# Side-chain replacements in a minibinder for a GntR family regulator

The target is a DNA-binding GntR family transcriptional regulator from Streptosporangiaceae, possibly a single domain of it.

Target sequence: MRDIADLLRIAVDIPLVVRRHLVVLDGHPAATADSYIPAHLVEGTRIARPEKIPGGVHAALAEILGAPLTRAVETLVARMPTLVETETLQLLPGTPVVELVRTIHAGDRPVEVTAWLFDASRHRFVYDVPMD

Starting binder sequence: MKNGLKVELLGVTPESDIRVKDEVYLIVLEEDEDEDEDEDDDGLKERVLRRERGEYEVSPAIRDVLAIIN

Predicted starting complex, target first:
Amino acid sequence: MRDIADLLRIAVDIPLVVRRHLVVLDGHPAATADSYIPAHLVEGTRIARPEKIPGGVHAALAEILGAPLTRAVETLVARMPTLVETETLQLLPGTPVVELVRTIHAGDRPVEVTAWLFDASRHRFVYDVPMD
Amino acid sequence: MKNGLKVELLGVTPESDIRVKDEVYLIVLEEDEDEDEDEDDDGLKERVLRRERGEYEVSPAIRDVLAIIN
Repeated sequence: MRDIADLLRIAVDIPLVVRRHLVVLDGHPAATADSYIPAHLVEGTRIARPEKIPGGVHAALAEILGAPLTRAVETLVARMPTLVETETLQLLPGTPVVELVRTIHAGDRPVEVTAWLFDASRHRFVYDVPMD
Repeated sequence: MKNGLKVELLGVTPESDIRVKDEVYLIVLEEDEDEDEDEDDDGLKERVLRRERGEYEVSPAIRDVLAIIN
């Protein structure tokens, strides 16, 4: 179970801005992404509006906070979709999904969580890891 | 934030149409009074206070789905 409030270390009554996305390739859904940010951090900014953010949401958030984003925690889970996820992504029976949850920190403070859901049949997961 | 994971969308060609449909919500997470009925529910649900919708195109040259979302 995803627990956004726990990942953000906030009480349940704290308002959130949620940016929800559906990626569509040639008319076919491929992935969803839901980004969660405590509302007081971004109220009145373009992050709280449904428009493309030049330079990306993380750069804009760092600017708004006046602090760099310093750490990301990512978890991946391969699993079978729920009925709602199957409908949203128009999945064929038996198609698994990959859930990626990324929590972004400024210092020790979690400031943003993105929950991705991928049609596993339509994506390749690639790590490019520098080694010194 | 360039290190680590890329997620490549398969089946993209130069002629592909990639679109992102987006919505922005102001929500509150709240306790679900009937949490015992839901097998996978953590006891929280979303209450939507406001919603705005949009859509934009993305170049088929950009295949990393993590970079597509803005």

All structures and binding outcomes here are computed rather than measured.

## Y25L + L26V

On the binder's second strand, Y25 pairs its backbone with target V18 and packs against V18 and R20, while L26 only grazes the target. Once Y25L + L26V is made, the predicted interaction is strengthened, and this variant becomes the baseline, the best design so far.

Binder L25 keeps the tyrosine's contacts, V26 stays peripheral, and binder E31 gains a salt bridge to target R2. Leucine may fit better beside V18, but the replacements cannot be credited separately.

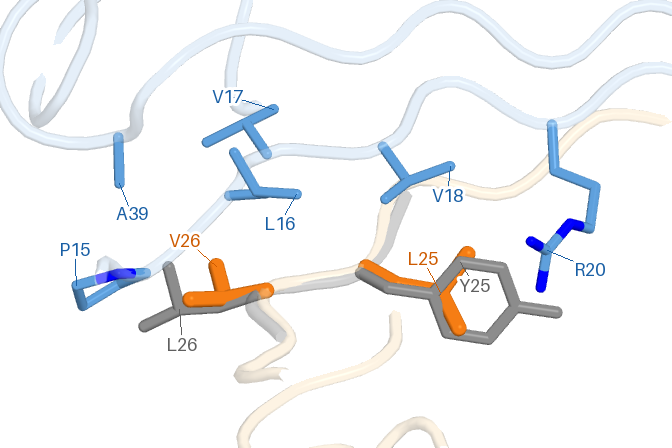
Y25L + L26V near target P15, L16, V17, V18, R20 and A39, with old side chains gray, new ones orange and target residues blue. Throughout, dashed lines are the polar contacts of just the one model drawn; a bond that most other predictions lack is treated as absent in the text.

## L25Y + I69Y

Binder L25 lies against target V18 and R20, and I69, in the terminal loop, against H21, A33 and W116. With L25Y + I69Y, the binder is expected to bind less tightly, so the baseline stands.

The restored Y25 hydrogen-bonds to target R20, but Y69 leaves the isoleucine's site for target V57. Giving up that largely nonpolar patch may contribute to the loss.

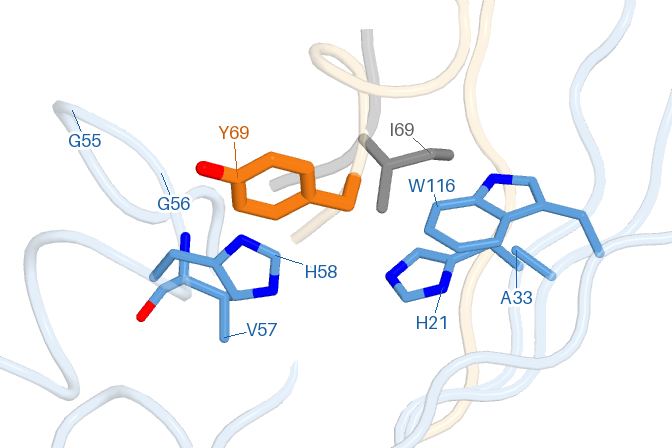
I69Y with target H21, A33, V57 and W116.

## D17T + V26L

Binder loop residue D17 hydrogen-bonds through its backbone to target D26, and V26 brushes P15, L16 and V17. The predicted effect of D17T + V26L on binding is favorable, making this the new baseline.

T17 keeps the backbone bonds, the restored L26 makes only slight contact, and binder I69 now also reaches target V23. Removing a negative charge beside target D26 is a plausible benefit, though it is not tested alone.

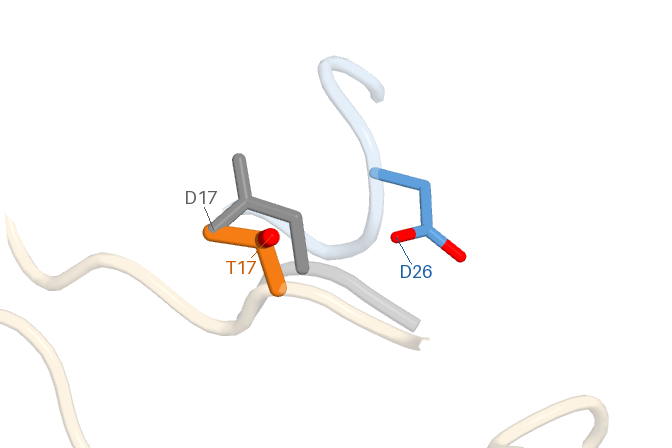
D17T beside target D26.

## L9F + I27M

Binder L9, on the first strand, packs against target L25 and H123; I27, on the second, covers L16 and V18. Once both are replaced, the modelled interaction is essentially preserved, and the baseline is kept.

F9 additionally reaches target V23, while M27 keeps its backbone bond to L16 but packs only on V18. Either both sites tolerate these hydrophobic substitutes, or a gain offsets a loss.

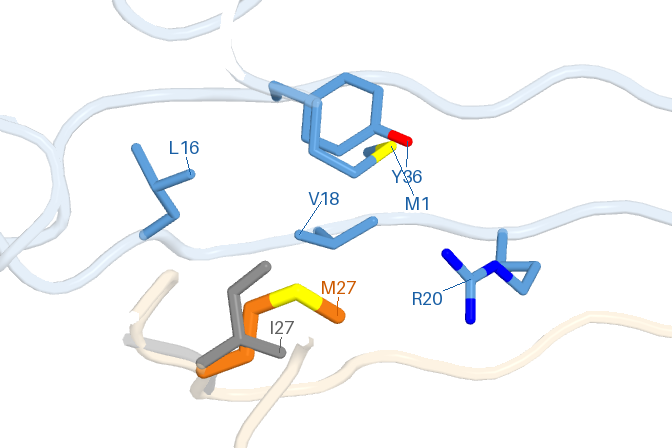
I27M with target L16, V18, R20 and Y36.

## L25F + V65M

Binder L25 rests on target V18, and loop residue V65 on W116 and F118. With L25F + V65M, the binder is expected to bind less tightly, and neither replacement is kept.

F25 adds target R20, and M65 adds V23 and H123, but binder E31 and D42 lose contacts with target R2 and M1. The larger side chains may shift the binder at the expense of distant contacts.

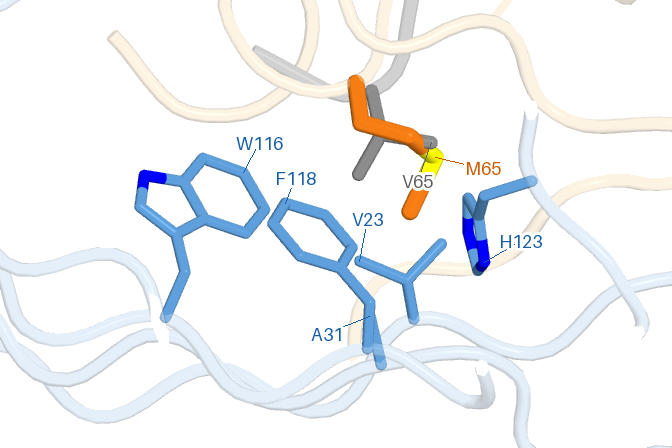
V65M with target V23, W116, F118 and H123.

## G4R + E57I

Binder G4, just before the first strand, skims target V126, Y127 and D128. E57, on the third strand, has no lasting target contact. The predicted effect of G4R + E57I is negligible, so the baseline stays.

R4 makes a backbone hydrogen bond with target D128 but no salt bridge, and I57 remains off the interface. Neither side chain seems to find a useful partner.

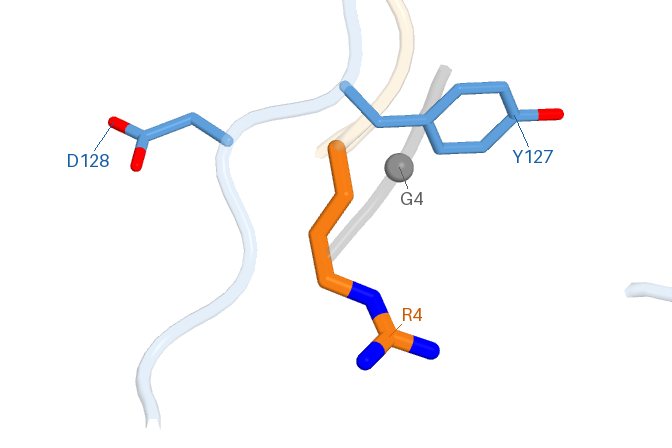
G4R beside target Y127 and D128.

## L29F + E31N

Late in the binder's second strand, L29 packs on target M1 and V12 and pairs its backbone with V12, while E31 bridges to R2. Once L29F + E31N is made, the predicted interaction is much as before, and the baseline is unchanged.

F29 exchanges the V12 contacts for packing on target D13, I14 and L16, and N31 loses the salt bridge. That bridge appears dispensable, at least when the neighboring packing rearranges.

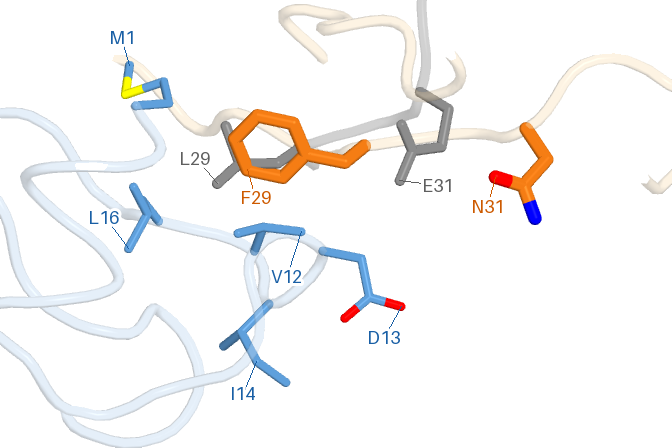
L29F + E31N near target M1, V12, D13, I14 and L16, with the old binder laid onto the new pose.

## L25N + E52Q

Binder L25 packs on target V18, and third-strand E52 on P50. With L25N + E52Q, the binder is expected to bind less tightly, and the pair is dropped.

Q52 still touches target P50. N25 keeps the backbone bond to V18 but no longer packs against it, so the likelier cost is putting a short polar amide against a nonpolar valine.

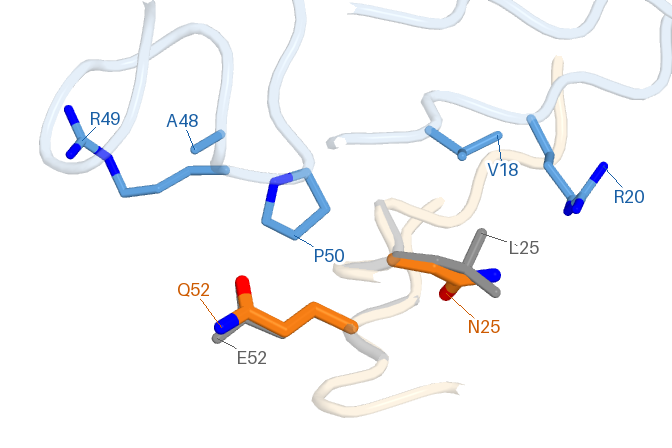
L25N + E52Q with target V18, R20 and P50.

## T17Y + I69Y

Binder T17 bonds through its backbone to target D26, and I69 sits among H21, V23, A33 and W116. The predicted effect of T17Y + I69Y is unfavorable, leaving the baseline in place.

This time Y69 stays in the isoleucine's site, and Y17 keeps its backbone bonds. Binder V65 loses target W116, which could reflect crowding, but the replaced residues' own contacts do not explain the result.

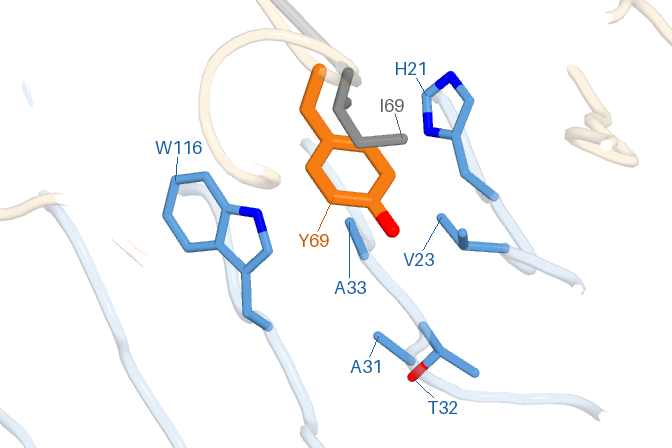
I69Y among target H21, V23, A33 and W116.

## K21S + L25E

Both binder residues pair with a target strand and pack against their partners, K21 with L22 and L25 with V18. Once K21S + L25E is made, the predicted interaction is undermined, and the baseline holds.

The backbone bonds survive, but both packing contacts disappear. E25 instead forms a salt bridge with target R20, which apparently cannot make up for the lost nonpolar contact.

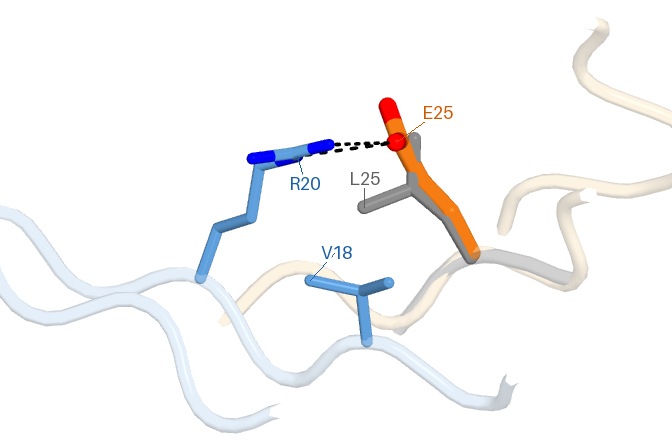
L25E with target V18 and R20.

## L9E + T17A

Binder L9 lies against target L25 and H123, and T17 bonds to D26. With L9E + T17A, the binder is expected to bind far less tightly, and the variant is discarded.

A17 retains the backbone bonds. E9 gains a salt bridge to target R122 but still lies against L25 and H123. Stripping water from a carboxylate in this partly hydrophobic site is probably costly, although T17A may share the blame.

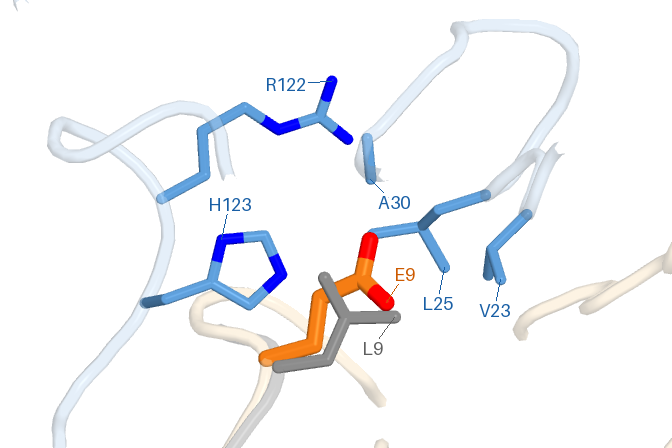
L9E with target V23, L25, R122 and H123.

## E23Y + L26Q

On the binder's second strand, E23 pairs its backbone with target R20, and L26 lightly touches P15, L16, V17 and A39. The predicted effect of E23Y + L26Q is unfavorable, so neither is carried forward.

Y23 adds packing on target R20, and Q26 stays marginal. The contacts offer no clear cause, though losing a negative charge near the arginine could matter.

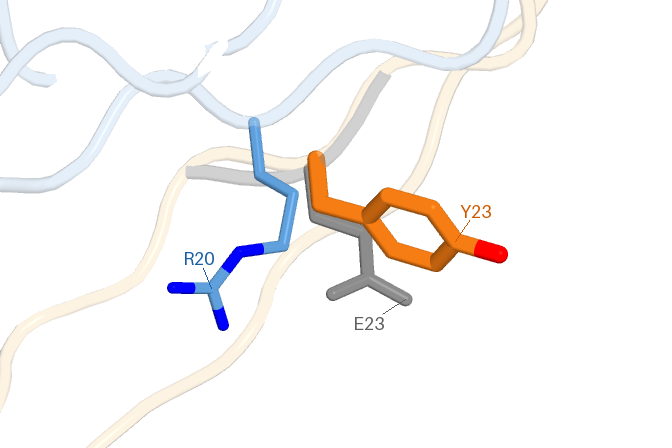
E23Y beside target R20.

## E23R + I69L

Binder E23 pairs with target R20, while I69 packs on H21, V23, A33 and W116. Once E23R + I69L is made, the modelled interaction weakens, and the baseline remains.

R23 keeps the backbone bond but brings a positive charge near target R20. L69, the same size as isoleucine but differently branched, loses V23. Either charge or shape could be responsible.

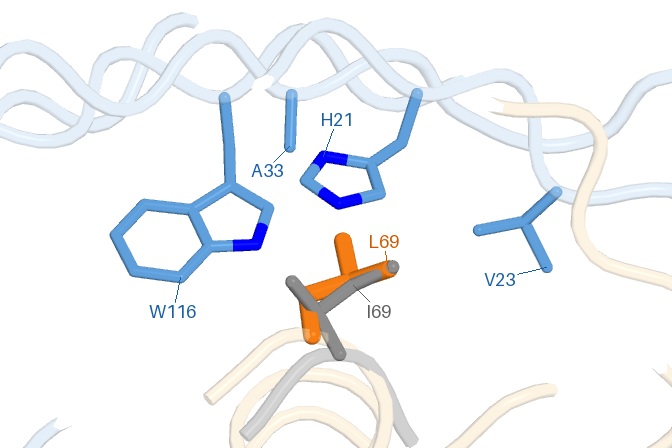
I69L with target H21, V23, A33 and W116.

## S16N + L44S

Binder loop residue S16 hydrogen-bonds to target D26, and third-strand L44 packs on M1, R2 and V12. With S16N + L44S, the binder is expected to bind less tightly, and the pair is set aside.

N16 keeps the hydrogen bond and adds packing on target L25 and D26. S44 has no stable contact, and binder L29, E31 and D42 lose interactions with target M1 and R2. This suggests that leucine helps hold the target's N-terminal segment.

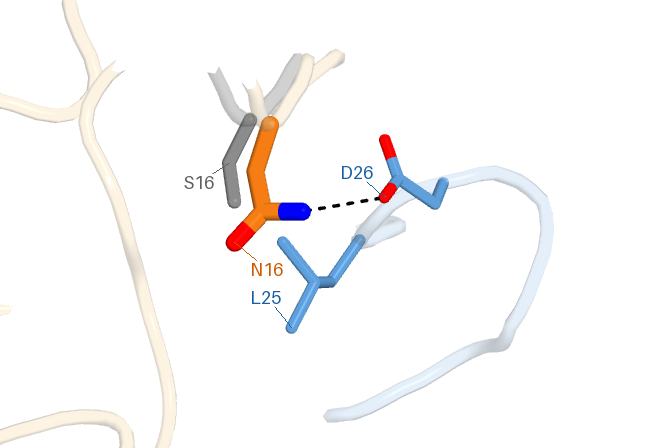
S16N with target L25 and D26.

## E23Q + I27Y

Binder E23 pairs with target R20; I27 pairs with L16 and packs on L16 and V18. The predicted effect of E23Q + I27Y is unfavorable, and the baseline is retained.

Q23 keeps the backbone bond without the charge. Y27 trades packing on target L16 for M1, and binder L29 loses its backbone bond to target V12. The ring may disturb this end of the strand pairing.

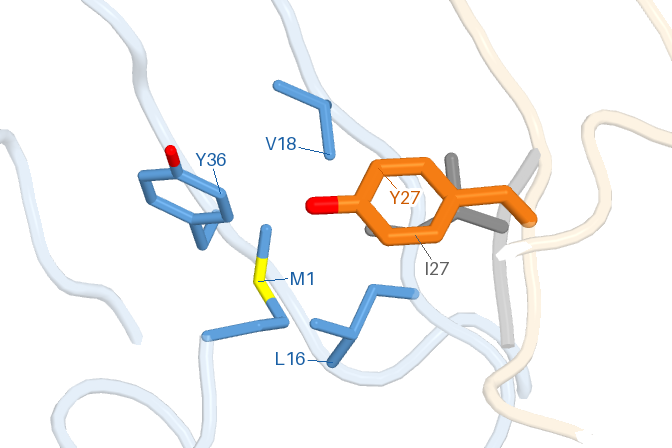
I27Y with target M1, L16, V18 and Y36.

## L25N + G54A

Binder L25 covers target V18, and third-strand G54 only grazes P50. Once L25N + G54A is made, the predicted interaction is undermined, so the baseline stands.

A54 now packs on target P50, while N25 again loses its packing on V18. The same outcome with a different partner replacement strengthens the inference that asparagine suits position 25 poorly.

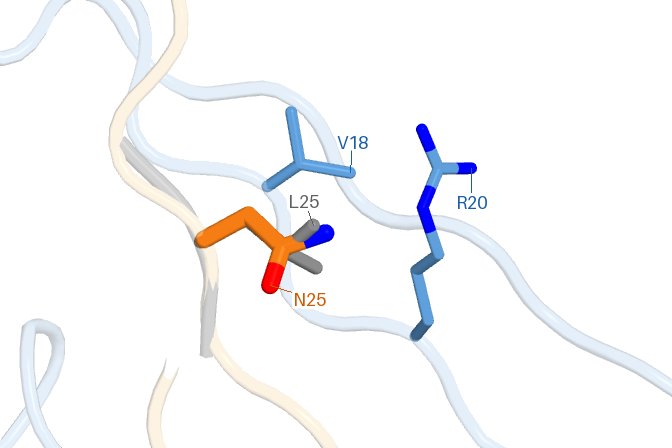
L25N with target V18 and R20.

## E23W + I27Y

Binder E23 is backbone-bonded to target R20, and I27 rests on L16 and V18. With E23W + I27Y, the binder is expected to bind less tightly, and neither replacement is adopted.

W23 packs on target R20 and L22, and Y27 hydrogen-bonds to R20. Yet the packing on L16 and binder L29's bond to target V12 vanish again. The repetition implicates tyrosine, although both Y27 variants also remove the charge at 23.

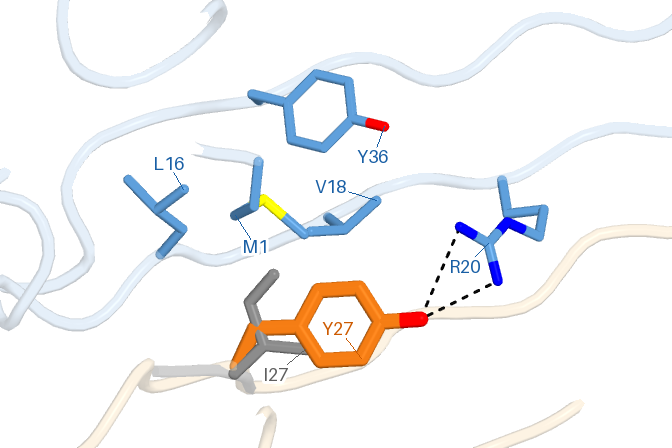
I27Y with target M1, L16, V18 and R20.

## L5M + N70V

Binder L5, on the first strand, packs against target L100, F125 and Y127. Terminal N70 makes only glancing contacts around I53 and V57. The predicted effect of L5M + N70V is about neutral, and the baseline stays.

M5 exchanges target F125 for L76, and V70 touches K52. Trading one nonpolar contact for another seems to change little.

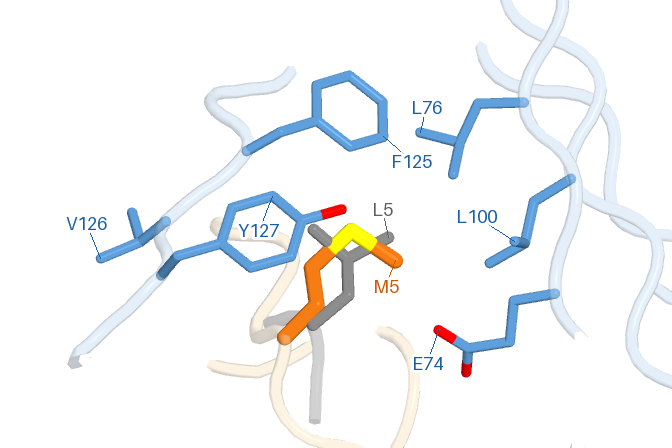
L5M with target L76, L100, F125 and Y127.

## L5K + V24A

Binder L5 lies on target L100, F125 and Y127, and second-strand V24 on A48, R49 and P50. Once L5K + V24A is made, the predicted interaction is strengthened, and the variant becomes the baseline.

K5 keeps target Y127 and forms a salt bridge with E74, as suits a nonpolar stem with a charged tip. A24 retains R49 and P50, and binder D22 gains a salt bridge to target R19, perhaps because alanine leaves more room. Either replacement, or both, may supply the gain.

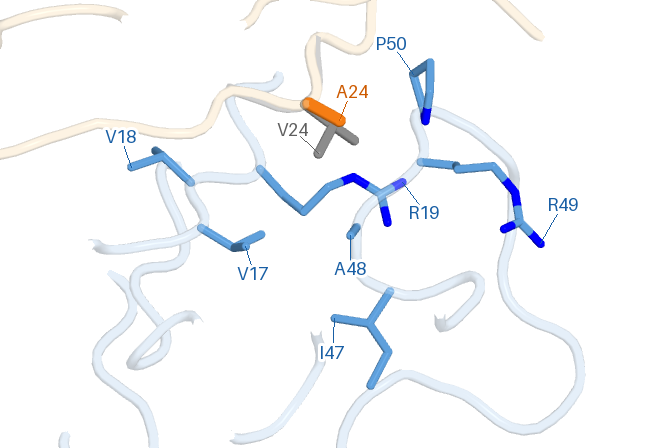
V24A with target R19, A48, R49 and P50.

## The final design

This last baseline is the best overall and is predicted to bind far better than the start, with a confidently modelled interface. It carries L5K, D17T, V24A and Y25L; position 26 has returned to leucine.

Final binder sequence: MKNGKKVELLGVTPESTIRVKDEALLIVLEEDEDEDEDEDDDGLKERVLRRERGEYEVSPAIRDVLAIIN

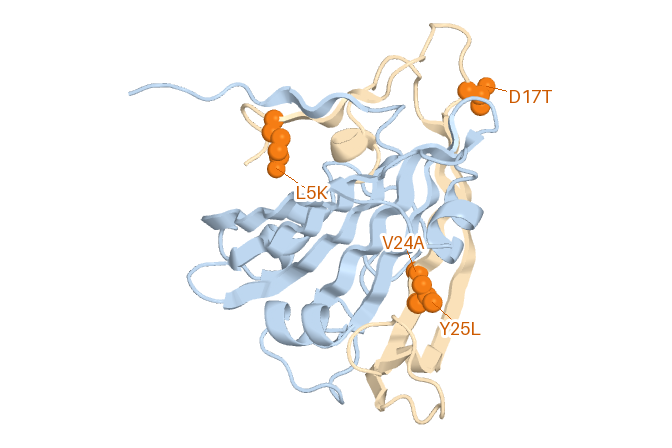
The final complex, with the target pale blue, the binder pale orange and side chains that differ from the start as orange spheres.

## What the target wants from a binder

The predictions favor backbone pairing along two target strands: the binder's first strand runs beside target R122 to D128, and its second beside L16 to V24. Because replacements come in pairs, individual side-chain preferences remain inferences.

Hydrophobic side chains of moderate size are favored at binder 25 (leucine on target V18), 27 (isoleucine on L16 and V18), 44 (leucine on M1 and V12) and 69 (isoleucine on H21, V23 and A33). Position 9 favors a nonpolar residue against target L25, with phenylalanine apparently tolerated.

The best model also places lysine at binder 5 beside target E74, small alanine at 24 against R49 and P50, and neutral threonine at 17 beside D26. Glutamate is worth keeping at 23, near target R20, since every variant replacing it is predicted to bind less well.

The predictions argue against glutamate at binder 9, polar or aromatic residues at 25, serine at 44, and tyrosine at 27 or 69. A new salt bridge or extra contact does not by itself improve predicted binding, particularly where it displaces well-fitted nonpolar packing.